# Side-chain swaps in a minibinder against very short patch repair endonuclease

The target is a bacterial very short patch repair endonuclease: MADTRSPDQRRRIMQSVKQKDTGPEIAVRKKLHSLGYRFRLHGRTLPGRPDLVFPSRKKVIFVHGCFWHGHDCSKGALPKSRLEYWKPKIEANKTRDERNVNELKKAGWDSLVLWQCEVARLDEAIDSVKRFLGPPGRQGSAD

The starting binder has 65 residues: QIPTEMMEERYDIFLDKMEEMTTEEAIEQLEEMLEFMEKNRGRFTDPEAAEKLMAEIRELLEILQ

Predicted starting complex, target first:
Amino acid sequence: MADTRSPDQRRRIMQSVKQKDTGPEIAVRKKLHSLGYRFRLHGRTLPGRPDLVFPSRKKVIFVHGCFWHGHDCSKGALPKSRLEYWKPKIEANKTRDERNVNELKKAGWDSLVLWQCEVARLDEAIDSVKRFLGPPGRQGSAD
Amino acid sequence: QIPTEMMEERYDIFLDKMEEMTTEEAIEQLEEMLEFMEKNRGRFTDPEAAEKLMAEIRELLEILQ
């Protein structure tokens, strides 16, 4: 796929891309693979660069850290110190997350968000994913 | 003695770069800063500011972990 963005825009996009997977993301990925699901990782060309991409199903999964994405749970609490730094940063992330999901929907993609705190109960999180995706495809078939 | 400002500046630089890190990388750097400050407790030029900074680092670590 051709990259039409300027070097500065490409550099900023690369700066926002994680180079290491998170613990919750790895847990979800490993469990889904063991259940027969196949997927692509970190959809570079899709809004929000979803952590898991199921191209044939037109579905994506985001695995969000509760802190960075401002989840309404204890792990998503804003620090009391340096609130003038943290509040705008977290709010910008939440706004961007909403925009990304809307753009995905407009492009025909369904998306699911799994929060870090939800993944801590992996079996329940995986049940949600199964309901979202449907059954796995043939062994070895791309999803 | 260790200038407390040195650690405050290191923390500010960390915050500026934190969005380029994974959560795990951020935790590692915070733990490194906290470990250094704890090992050198009592050696900082402004002990009250040093204690406040350590408390800030602990707060962020607790949330991220």
């Amino acid at each position: 796929m051709a990259d039409t963005r300027s070097p500065d825009q490409r550099r900023r996009i690369m700066q926002s891309v994680k180079q290491k997977d998170t613990g919750p993301e790895i847990a979800v990925r490993k469990k889904l693979h063991s259940l027969g699901y196949r997927f692509r990782l970190h959809g570079r060309t899709l809004p929000g660069r979803p952590d898991l991409v199921f191209p044939s199903r037109k579905k994506v999964i985001f695995v969000h850290g509760c802190f960075w994405h401002g989840h309404d749970c204890s792990k998503g609490a804003l620090p009391k110190s340096r609130l003038e730094y943290w509040k705008p940063k977290i709010e910008a992330n939440k706004t961007r997350d909403e925009r990304n999901v809307n753009e995905l929907k407009k492009a025909g993609w369904d998306s699911l968000v799994l929060w870090q705190c939800e993944v801590a109960r992996l079996d329940e999180a995986i049940d949600s994913v199964k309901r979202f995706l449907g059954p796995p495809g043939r062994q070895g078939s791309a999803d | 003695q260790i200038p407390t400002e040195m650690m405050e500046e290191r923390y500010d630089i960390f915050l500026d770069k934190m969005e380029e890190m994974t959560t795990e990388e951020a935790i590692e750097q915070l733990e490194e800063m906290l470990e250094f400050m704890e090992k050198n407790r009592g050696r900082f030029t402004d002990p009250e500011a040093a204690e406040k900074l350590m408390a800030e680092i602990r707060e962020l670590l607790e949330i991220l972990q």

All structures here are computed, and each effect reflects how a predictive model rates the interface rather than any measurement.

## The site

The target's helices present the aromatic residues Phe67, Trp68, Tyr85 and Trp86, along with Lys75 and Lys89, and a loop between them carries Pro79, Lys80, Ser81 and Arg82. The surface therefore mixes hydrophobic rings with positive charges. From here on, target residues are labelled as such, and all others belong to the binder.

On the binder's first helix, Tyr11 and Asp12 meet target Arg82, Leu15 and Met18 lie against the aromatic rings, and Glu19 pairs with target Lys89. Thr22, in the following loop, and Glu25, on the second helix, touch target Lys20. On the third helix, Glu56 and Glu59 engage the target loop, while Leu60, Ile63 and Leu64 gather around target Phe67.

Each step makes one or two swaps in the reference, meaning the best design so far, and is judged against it.

## Step 1: p.Glu56Ile/p.Leu64Met

The pair p.Glu56Ile/p.Leu64Met is predicted to be very harmful. In the reference, Glu56 rests against target Ser81 and forms a salt bridge with target Arg82, while Leu64 touches target Phe67. The variant cannot be placed reliably on the target. Isoleucine cannot keep the salt bridge, a plausible cause, although methionine may share the blame.

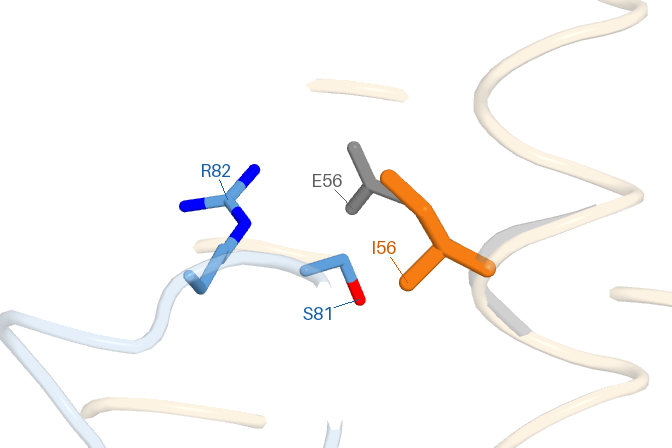
The swap p.Glu56Ile near target Ser81 and Arg82, with the old side chain in gray, the new one in orange and target residues in blue. The close-ups each come from a single predicted structure, whose polar contacts are dashed; only those that persist from model to model count as bonds in the text.

## Step 2: p.Ile63Met

On its own, p.Ile63Met is expected to hurt. Ile63 sits against target Phe67 and Pro79, and with methionine there the binding mode becomes uncertain. Both residues are hydrophobic, so this spot may prefer a compact, branched shape to a long, flexible one.

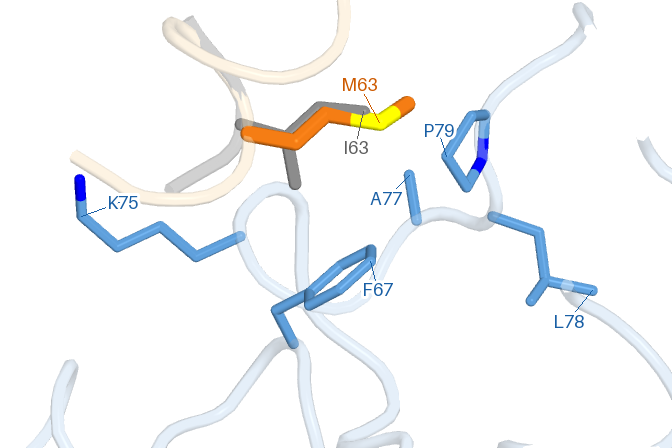
Position 63 with p.Ile63Met, beside target Phe67, Lys75 and Pro79.

## Step 3: p.Leu15Ile/p.Thr22Ser

Predicted affinity rises with p.Leu15Ile/p.Thr22Ser, and this design becomes the reference. Ile15 keeps leucine's packing against target Tyr85 and Trp86 and its backbone hydrogen bond to that tyrosine, but no longer reaches target Arg82. Ser22 only grazes target Lys20, where threonine made fuller contact, and Leu60 loses touch with target Trp86.

These losses do not explain a gain. Isoleucine may fit the two rings better, but neither swap is tested alone.

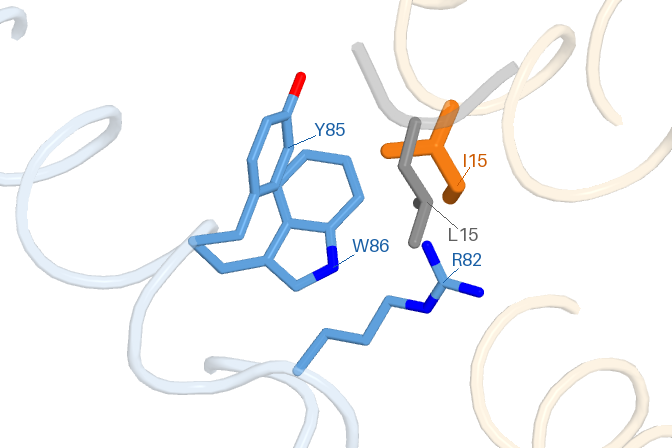
The swap p.Leu15Ile with target Arg82, Tyr85 and Trp86.

## Step 4: p.Asp12Glu/p.Glu48Ala

Combining p.Asp12Glu/p.Glu48Ala is predicted to be harmful. Glu12 retains the salt bridge to target Arg82, and position 48, on the third helix, has no lasting contact in either form. The contacts leave the cause open, though a longer acid may pay more in lost flexibility to make the same bridge.

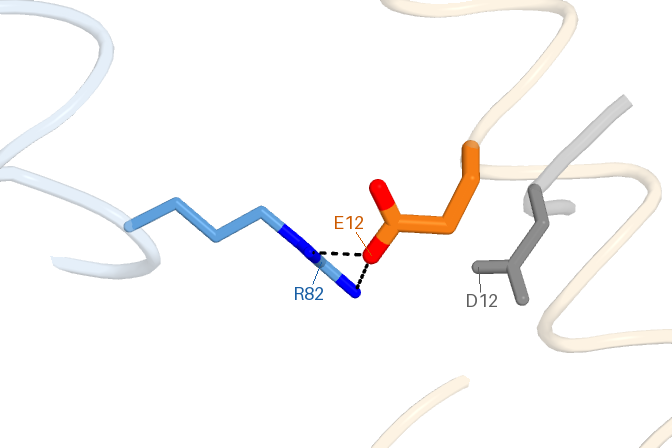
The swap p.Asp12Glu next to target Arg82.

## Step 5: p.Asp12Glu/p.Ser22Thr

With p.Asp12Glu/p.Ser22Thr, predicted affinity falls. The bridge to target Arg82 survives again, while residue 22 trades a faint contact with target Lys20 for one with target Asp21. Two unfavorable steps now share Glu12, which suggests, without proving, that length matters here as well as charge.

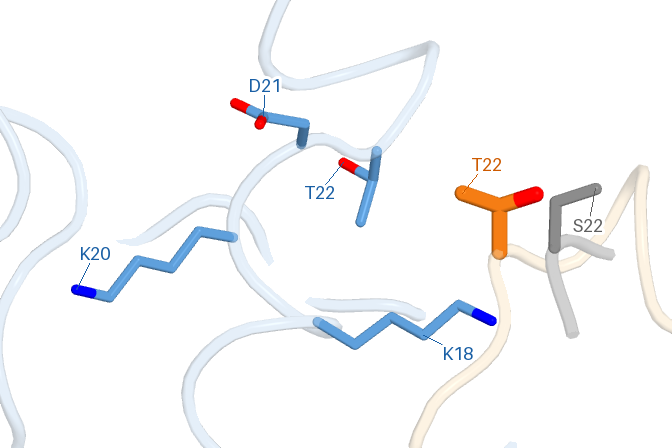
The swap p.Ser22Thr near target Lys20 and Asp21.

## Step 6: p.Asp12Tyr/p.Ile15Val

The swaps p.Asp12Tyr/p.Ile15Val are expected to hurt. Tyr12 leans on target Arg82 but offers it no opposite charge. Val15 still touches target Tyr85 and Trp86, though without the backbone hydrogen bond.

The binder also shifts. Asp16 and Glu19 gain hydrogen bonds to target Tyr85 and Asn93, respectively, and Glu56 packs against target Arg82. Meanwhile Tyr11 leaves that arginine and Met18 leaves target Phe67. The new contacts apparently fail to replace the old.

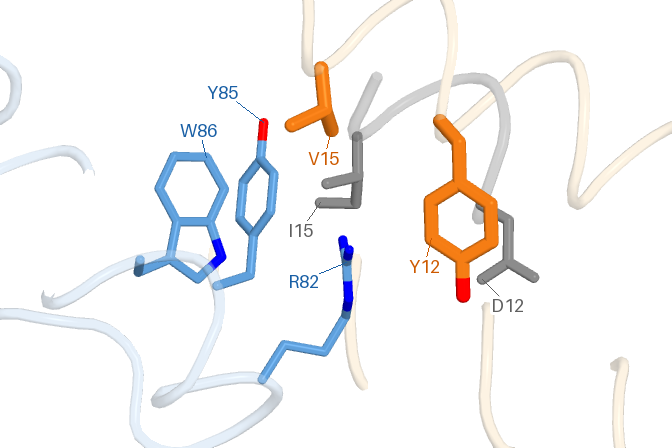
The swaps p.Asp12Tyr/p.Ile15Val with target Arg82, Tyr85 and Trp86.

## Step 7: p.Thr23Gln/p.Glu28Phe

On the second helix, p.Thr23Gln/p.Glu28Phe is predicted to be helpful, and both swaps are carried forward. Thr23 donates or accepts a hydrogen bond at target Asp21, whereas Gln23 just brushes target Gln116. Neither Glu28 nor Phe28 holds a steady contact. The binder settles in a shifted position, so the benefit may be indirect, and it cannot be assigned to either swap.

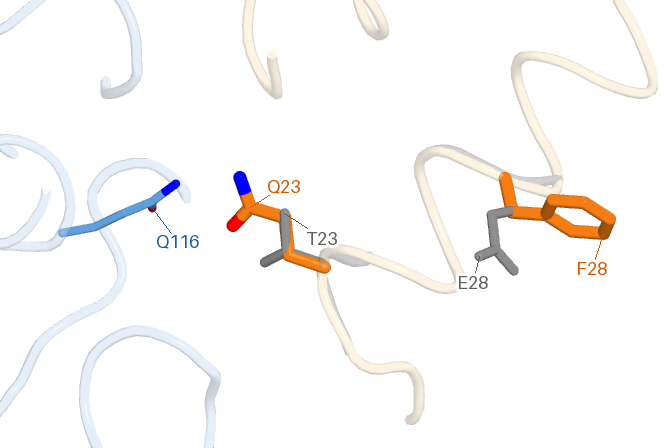
The swaps p.Thr23Gln/p.Glu28Phe, shown with target Gln116.

## Step 8: p.Ile15Leu/p.Ile63Glu

Predicted affinity falls steeply with p.Ile15Leu/p.Ile63Glu. In the reference, Ile15 lies on target Tyr85 and Trp86, and Ile63 nestles among target Phe67, Lys75 and Pro79. No dependable complex emerges for the variant. Since the starting design accommodates Leu15, the likelier culprit is Glu63, which would bring a charge into largely nonpolar packing.

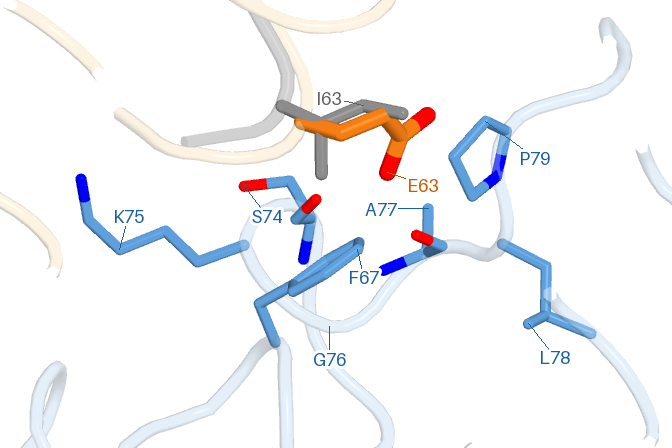
The swap p.Ile63Glu near target Phe67 and the target stretch from Ser74 to Pro79.

## Step 9: p.Ile15Val/p.Glu25Arg

Together, p.Ile15Val/p.Glu25Arg are expected to hurt badly. Val15 preserves the hydrogen bond and the contacts with target Tyr85 and Trp86, but has less surface to offer. Glu25 touches target Met14 in the reference, while Arg25 finds no regular partner. Looser packing, the charge reversal or both could be responsible.

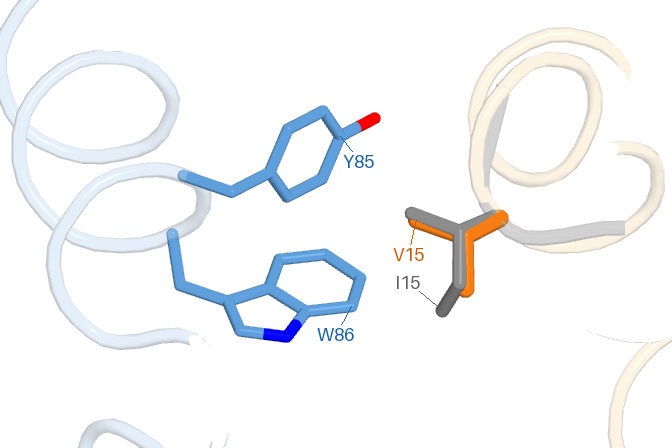
The swap p.Ile15Val against target Tyr85 and Trp86.

## Step 10: p.Gln29Arg

The swap p.Gln29Arg is predicted to be harmless but no real improvement, so the reference stands. Neither side chain at this second-helix position engages the target consistently. Phe28 picks up a contact with target Val17, showing that an extra contact need not raise predicted affinity.

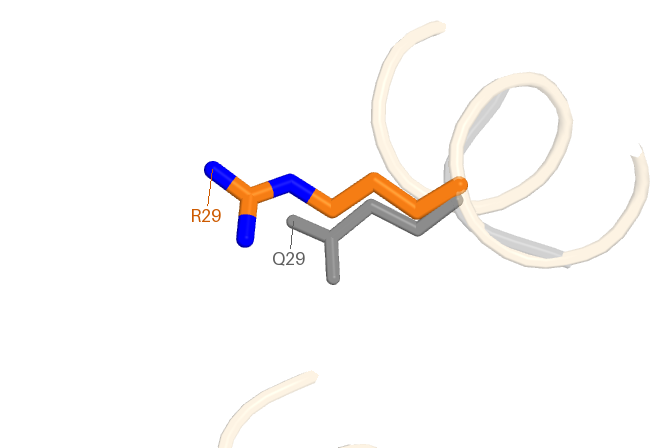
The swap p.Gln29Arg, with no target residue near enough to draw.

## Step 11: p.Glu20Asp

Shortening a first-helix acid through p.Glu20Asp is expected to hurt. Neither residue has a stable partner on the target, so contacts offer no explanation. Aspartate generally favors helices less than glutamate does, and it might unsettle the segment carrying Met18 and Glu19.

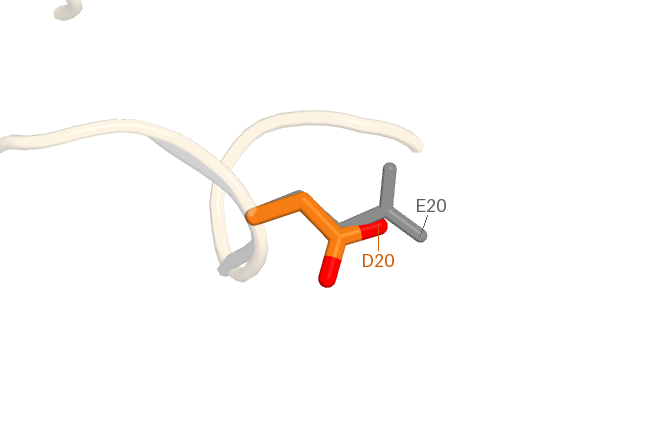
The swap p.Glu20Asp, with no target residue in drawing range.

## Step 12: p.Asp12Trp/p.Ile63Gln

The combination p.Asp12Trp/p.Ile63Gln is predicted to be severely harmful. Tryptophan removes an acid that pairs with target Arg82, and glutamine puts a polar amide where isoleucine meets target Phe67, Lys75 and Pro79. Either could be costly, and the variant's placement is too uncertain to reveal new contacts.

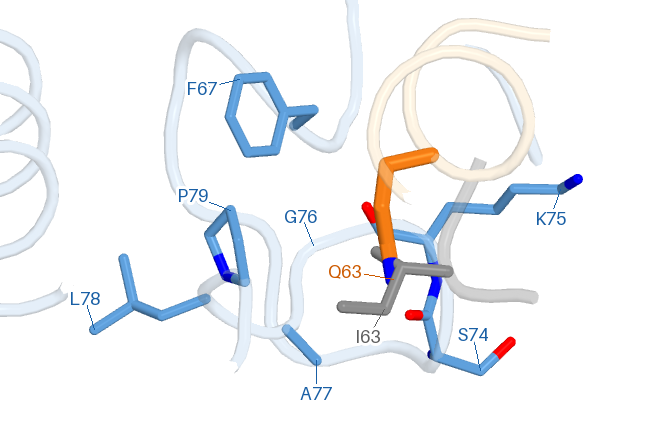
The swap p.Ile63Gln beside target Phe67, Lys75 and Pro79.

## Step 13: p.Gln23Met

The single swap p.Gln23Met is expected to help, and it joins the reference. A glancing contact with target Gln116 gives way to an equally light one with target Trp68. Methionine's nonpolar side chain may suit the edge of the aromatic patch better than an amide, although so slight a touch is only a partial explanation.

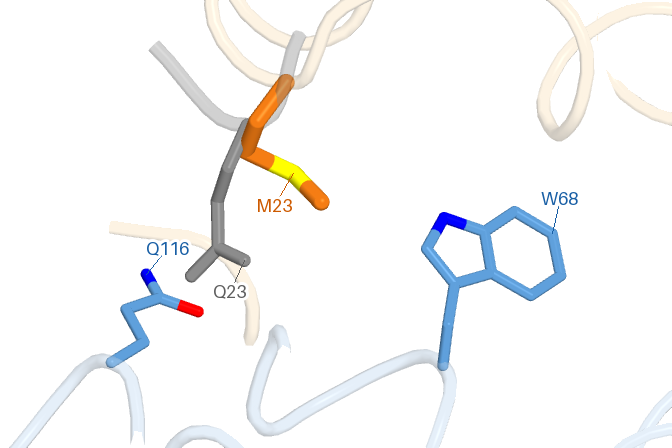
The swap p.Gln23Met with target Trp68 and Gln116.

## Step 14: p.Asp16Ile/p.Glu59Trp

After p.Asp16Ile/p.Glu59Trp, predicted affinity falls sharply. Asp16 merely skims target Tyr85. Glu59, however, lies along target Pro79 and Lys80 and hydrogen-bonds to the backbone of target Lys80 and Ser81, as well as to that serine's side chain. The variant has no convincing docked arrangement. Tryptophan cannot reproduce a carboxylate's hold on the loop, making it the stronger suspect.

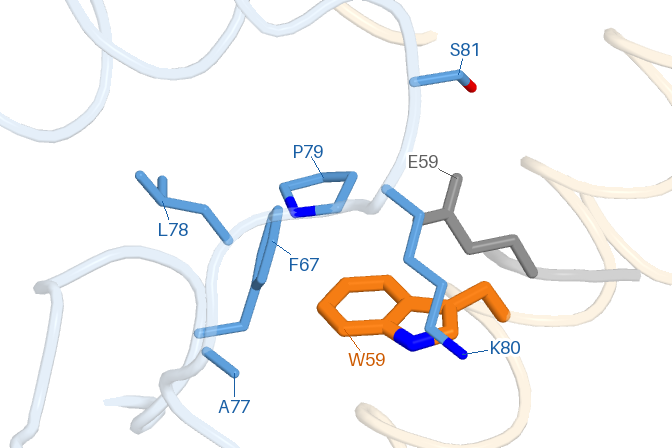
The swap p.Glu59Trp by target Phe67, Pro79, Lys80 and Ser81.

## Step 15: p.Ile15Val

Made alone, p.Ile15Val is predicted to be very harmful. Valine retains the backbone hydrogen bond to target Tyr85 and the packing against target Tyr85 and Trp86, so no partner is lost. Being one carbon smaller, it probably fills the space against the rings less completely. It may therefore have contributed to the declines in steps 6 and 9.

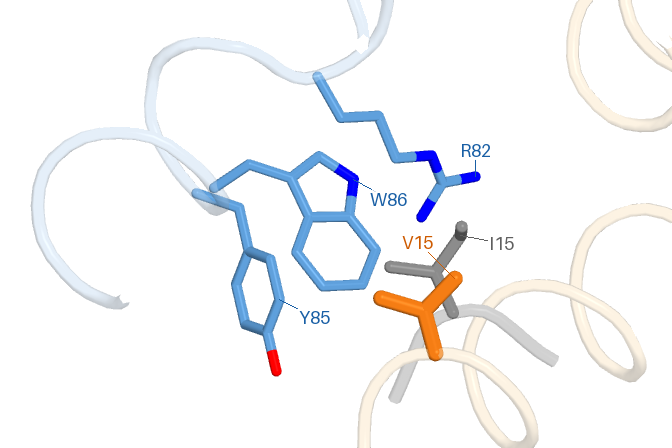
The swap p.Ile15Val alongside target Arg82, Tyr85 and Trp86.

## Step 16: p.Glu56Phe/p.Leu60Tyr

Adding two rings through p.Glu56Phe/p.Leu60Tyr is expected to hurt greatly. Phenylalanine cannot form Glu56's bridge to target Arg82, and tyrosine may be too bulky where Leu60 meets target Phe67. As in step 1, which also removes Glu56 alongside another swap, the model finds no trustworthy binding mode.

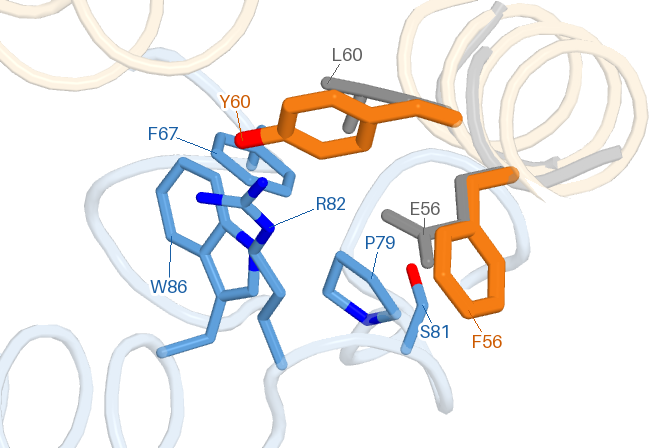
The swaps p.Glu56Phe/p.Leu60Tyr near target Phe67, Ser81, Arg82 and Trp86.

## Step 17: p.Phe28Ala/p.Leu64Phe

Predicted affinity falls a long way with p.Phe28Ala/p.Leu64Phe. Position 28 has no persistent contact before or after, and Phe64 touches target Phe67 as leucine does. The binder shifts, however, and Leu60 moves from target Phe67 to target Pro79. The larger ring may displace its neighbor, though an effect of Ala28 cannot be excluded.

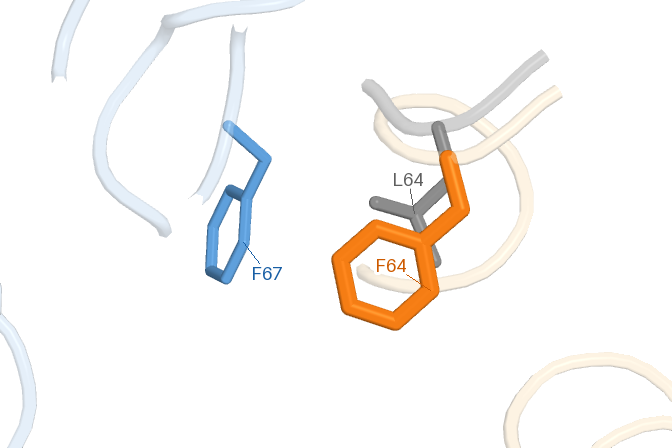
The swap p.Leu64Phe next to target Phe67.

## Step 18: p.Met18Trp/p.Ile63Tyr

The pair p.Met18Trp/p.Ile63Tyr is predicted to be highly harmful. In the reference, Met18 spans target Phe67, Trp68 and Trp86, and Ile63 also leans on target Phe67. The variant docks differently: Trp18 meets target Ser16, Val17 and Lys20, with a hydrogen bond to the serine's backbone, while Tyr63 meets target Met14, Val17 and Lys18. The original site probably lacks room for one or both rings.

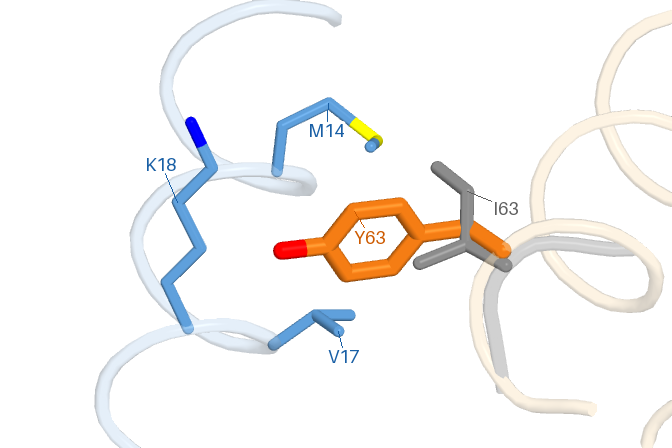
The swap p.Ile63Tyr with target Met14, Val17 and Lys18.

## Step 19: p.Ser22Thr/p.Phe28Glu

Predicted affinity holds about level with p.Ser22Thr/p.Phe28Glu, and the reference is kept. Residue 22 gives up a marginal contact with target Gln19, and residue 28 still lacks a steady partner. Both swaps restore starting residues, so Ser22 and Phe28 seem dispensable in this background, unless the two effects cancel.

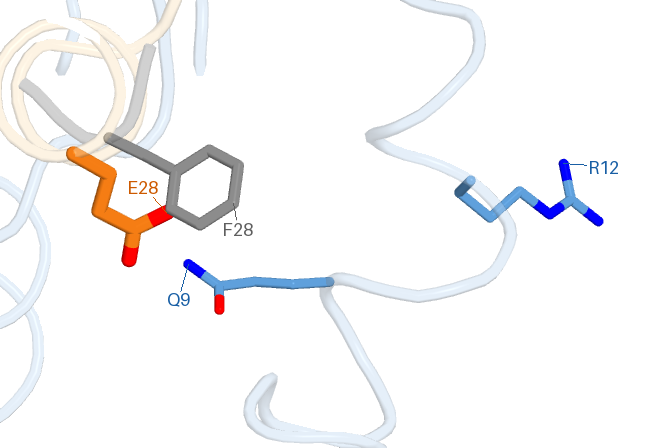
The swap p.Phe28Glu, shown with target Gln9 and Arg12.

## The resulting design

The best design is the reference from step 13: QIPTEMMEERYDIFIDKMEEMSMEEAIFQLEEMLEFMEKNRGRFTDPEAAEKLMAEIRELLEILQ

It carries p.Leu15Ile/p.Thr22Ser/p.Thr23Met/p.Glu28Phe. Its predicted affinity is far above that of the starting binder, and its interface is modelled with confidence.

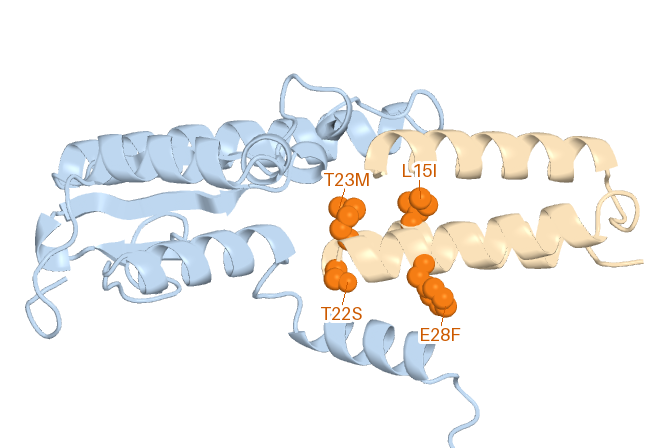
The final complex, with the target in pale blue, the binder in pale orange and the side chains that differ from the start as orange spheres.

## What this target wants

The predictions favor medium-sized hydrophobic side chains against the target's rings: Ile15 on target Tyr85 and Trp86, Met18 across target Phe67, Trp68 and Trp86, and Leu60, Ile63 and Leu64 around target Phe67. Shape appears to matter, since single swaps favor isoleucine over valine at position 15 and over methionine at 63. At the rim, methionine is preferred to glutamine at 23.

Around this core, the favored designs keep their acids. Asp12 and Glu56 pair with target Arg82, with Tyr11 packed alongside. Glu19 pairs with target Lys89, and Glu59 holds the loop at target Lys80 and Ser81. The terminal Gln65 adds a backbone hydrogen bond to target Lys75.

The predictions argue against replacing the acids at 12, 56 or 59 with hydrophobic residues, making position 63 polar, or putting aromatic rings at 18, 60, 63 or 64, though this evidence comes from paired swaps. They also counsel care with conservative changes, even where there is no steady contact, as p.Glu20Asp shows.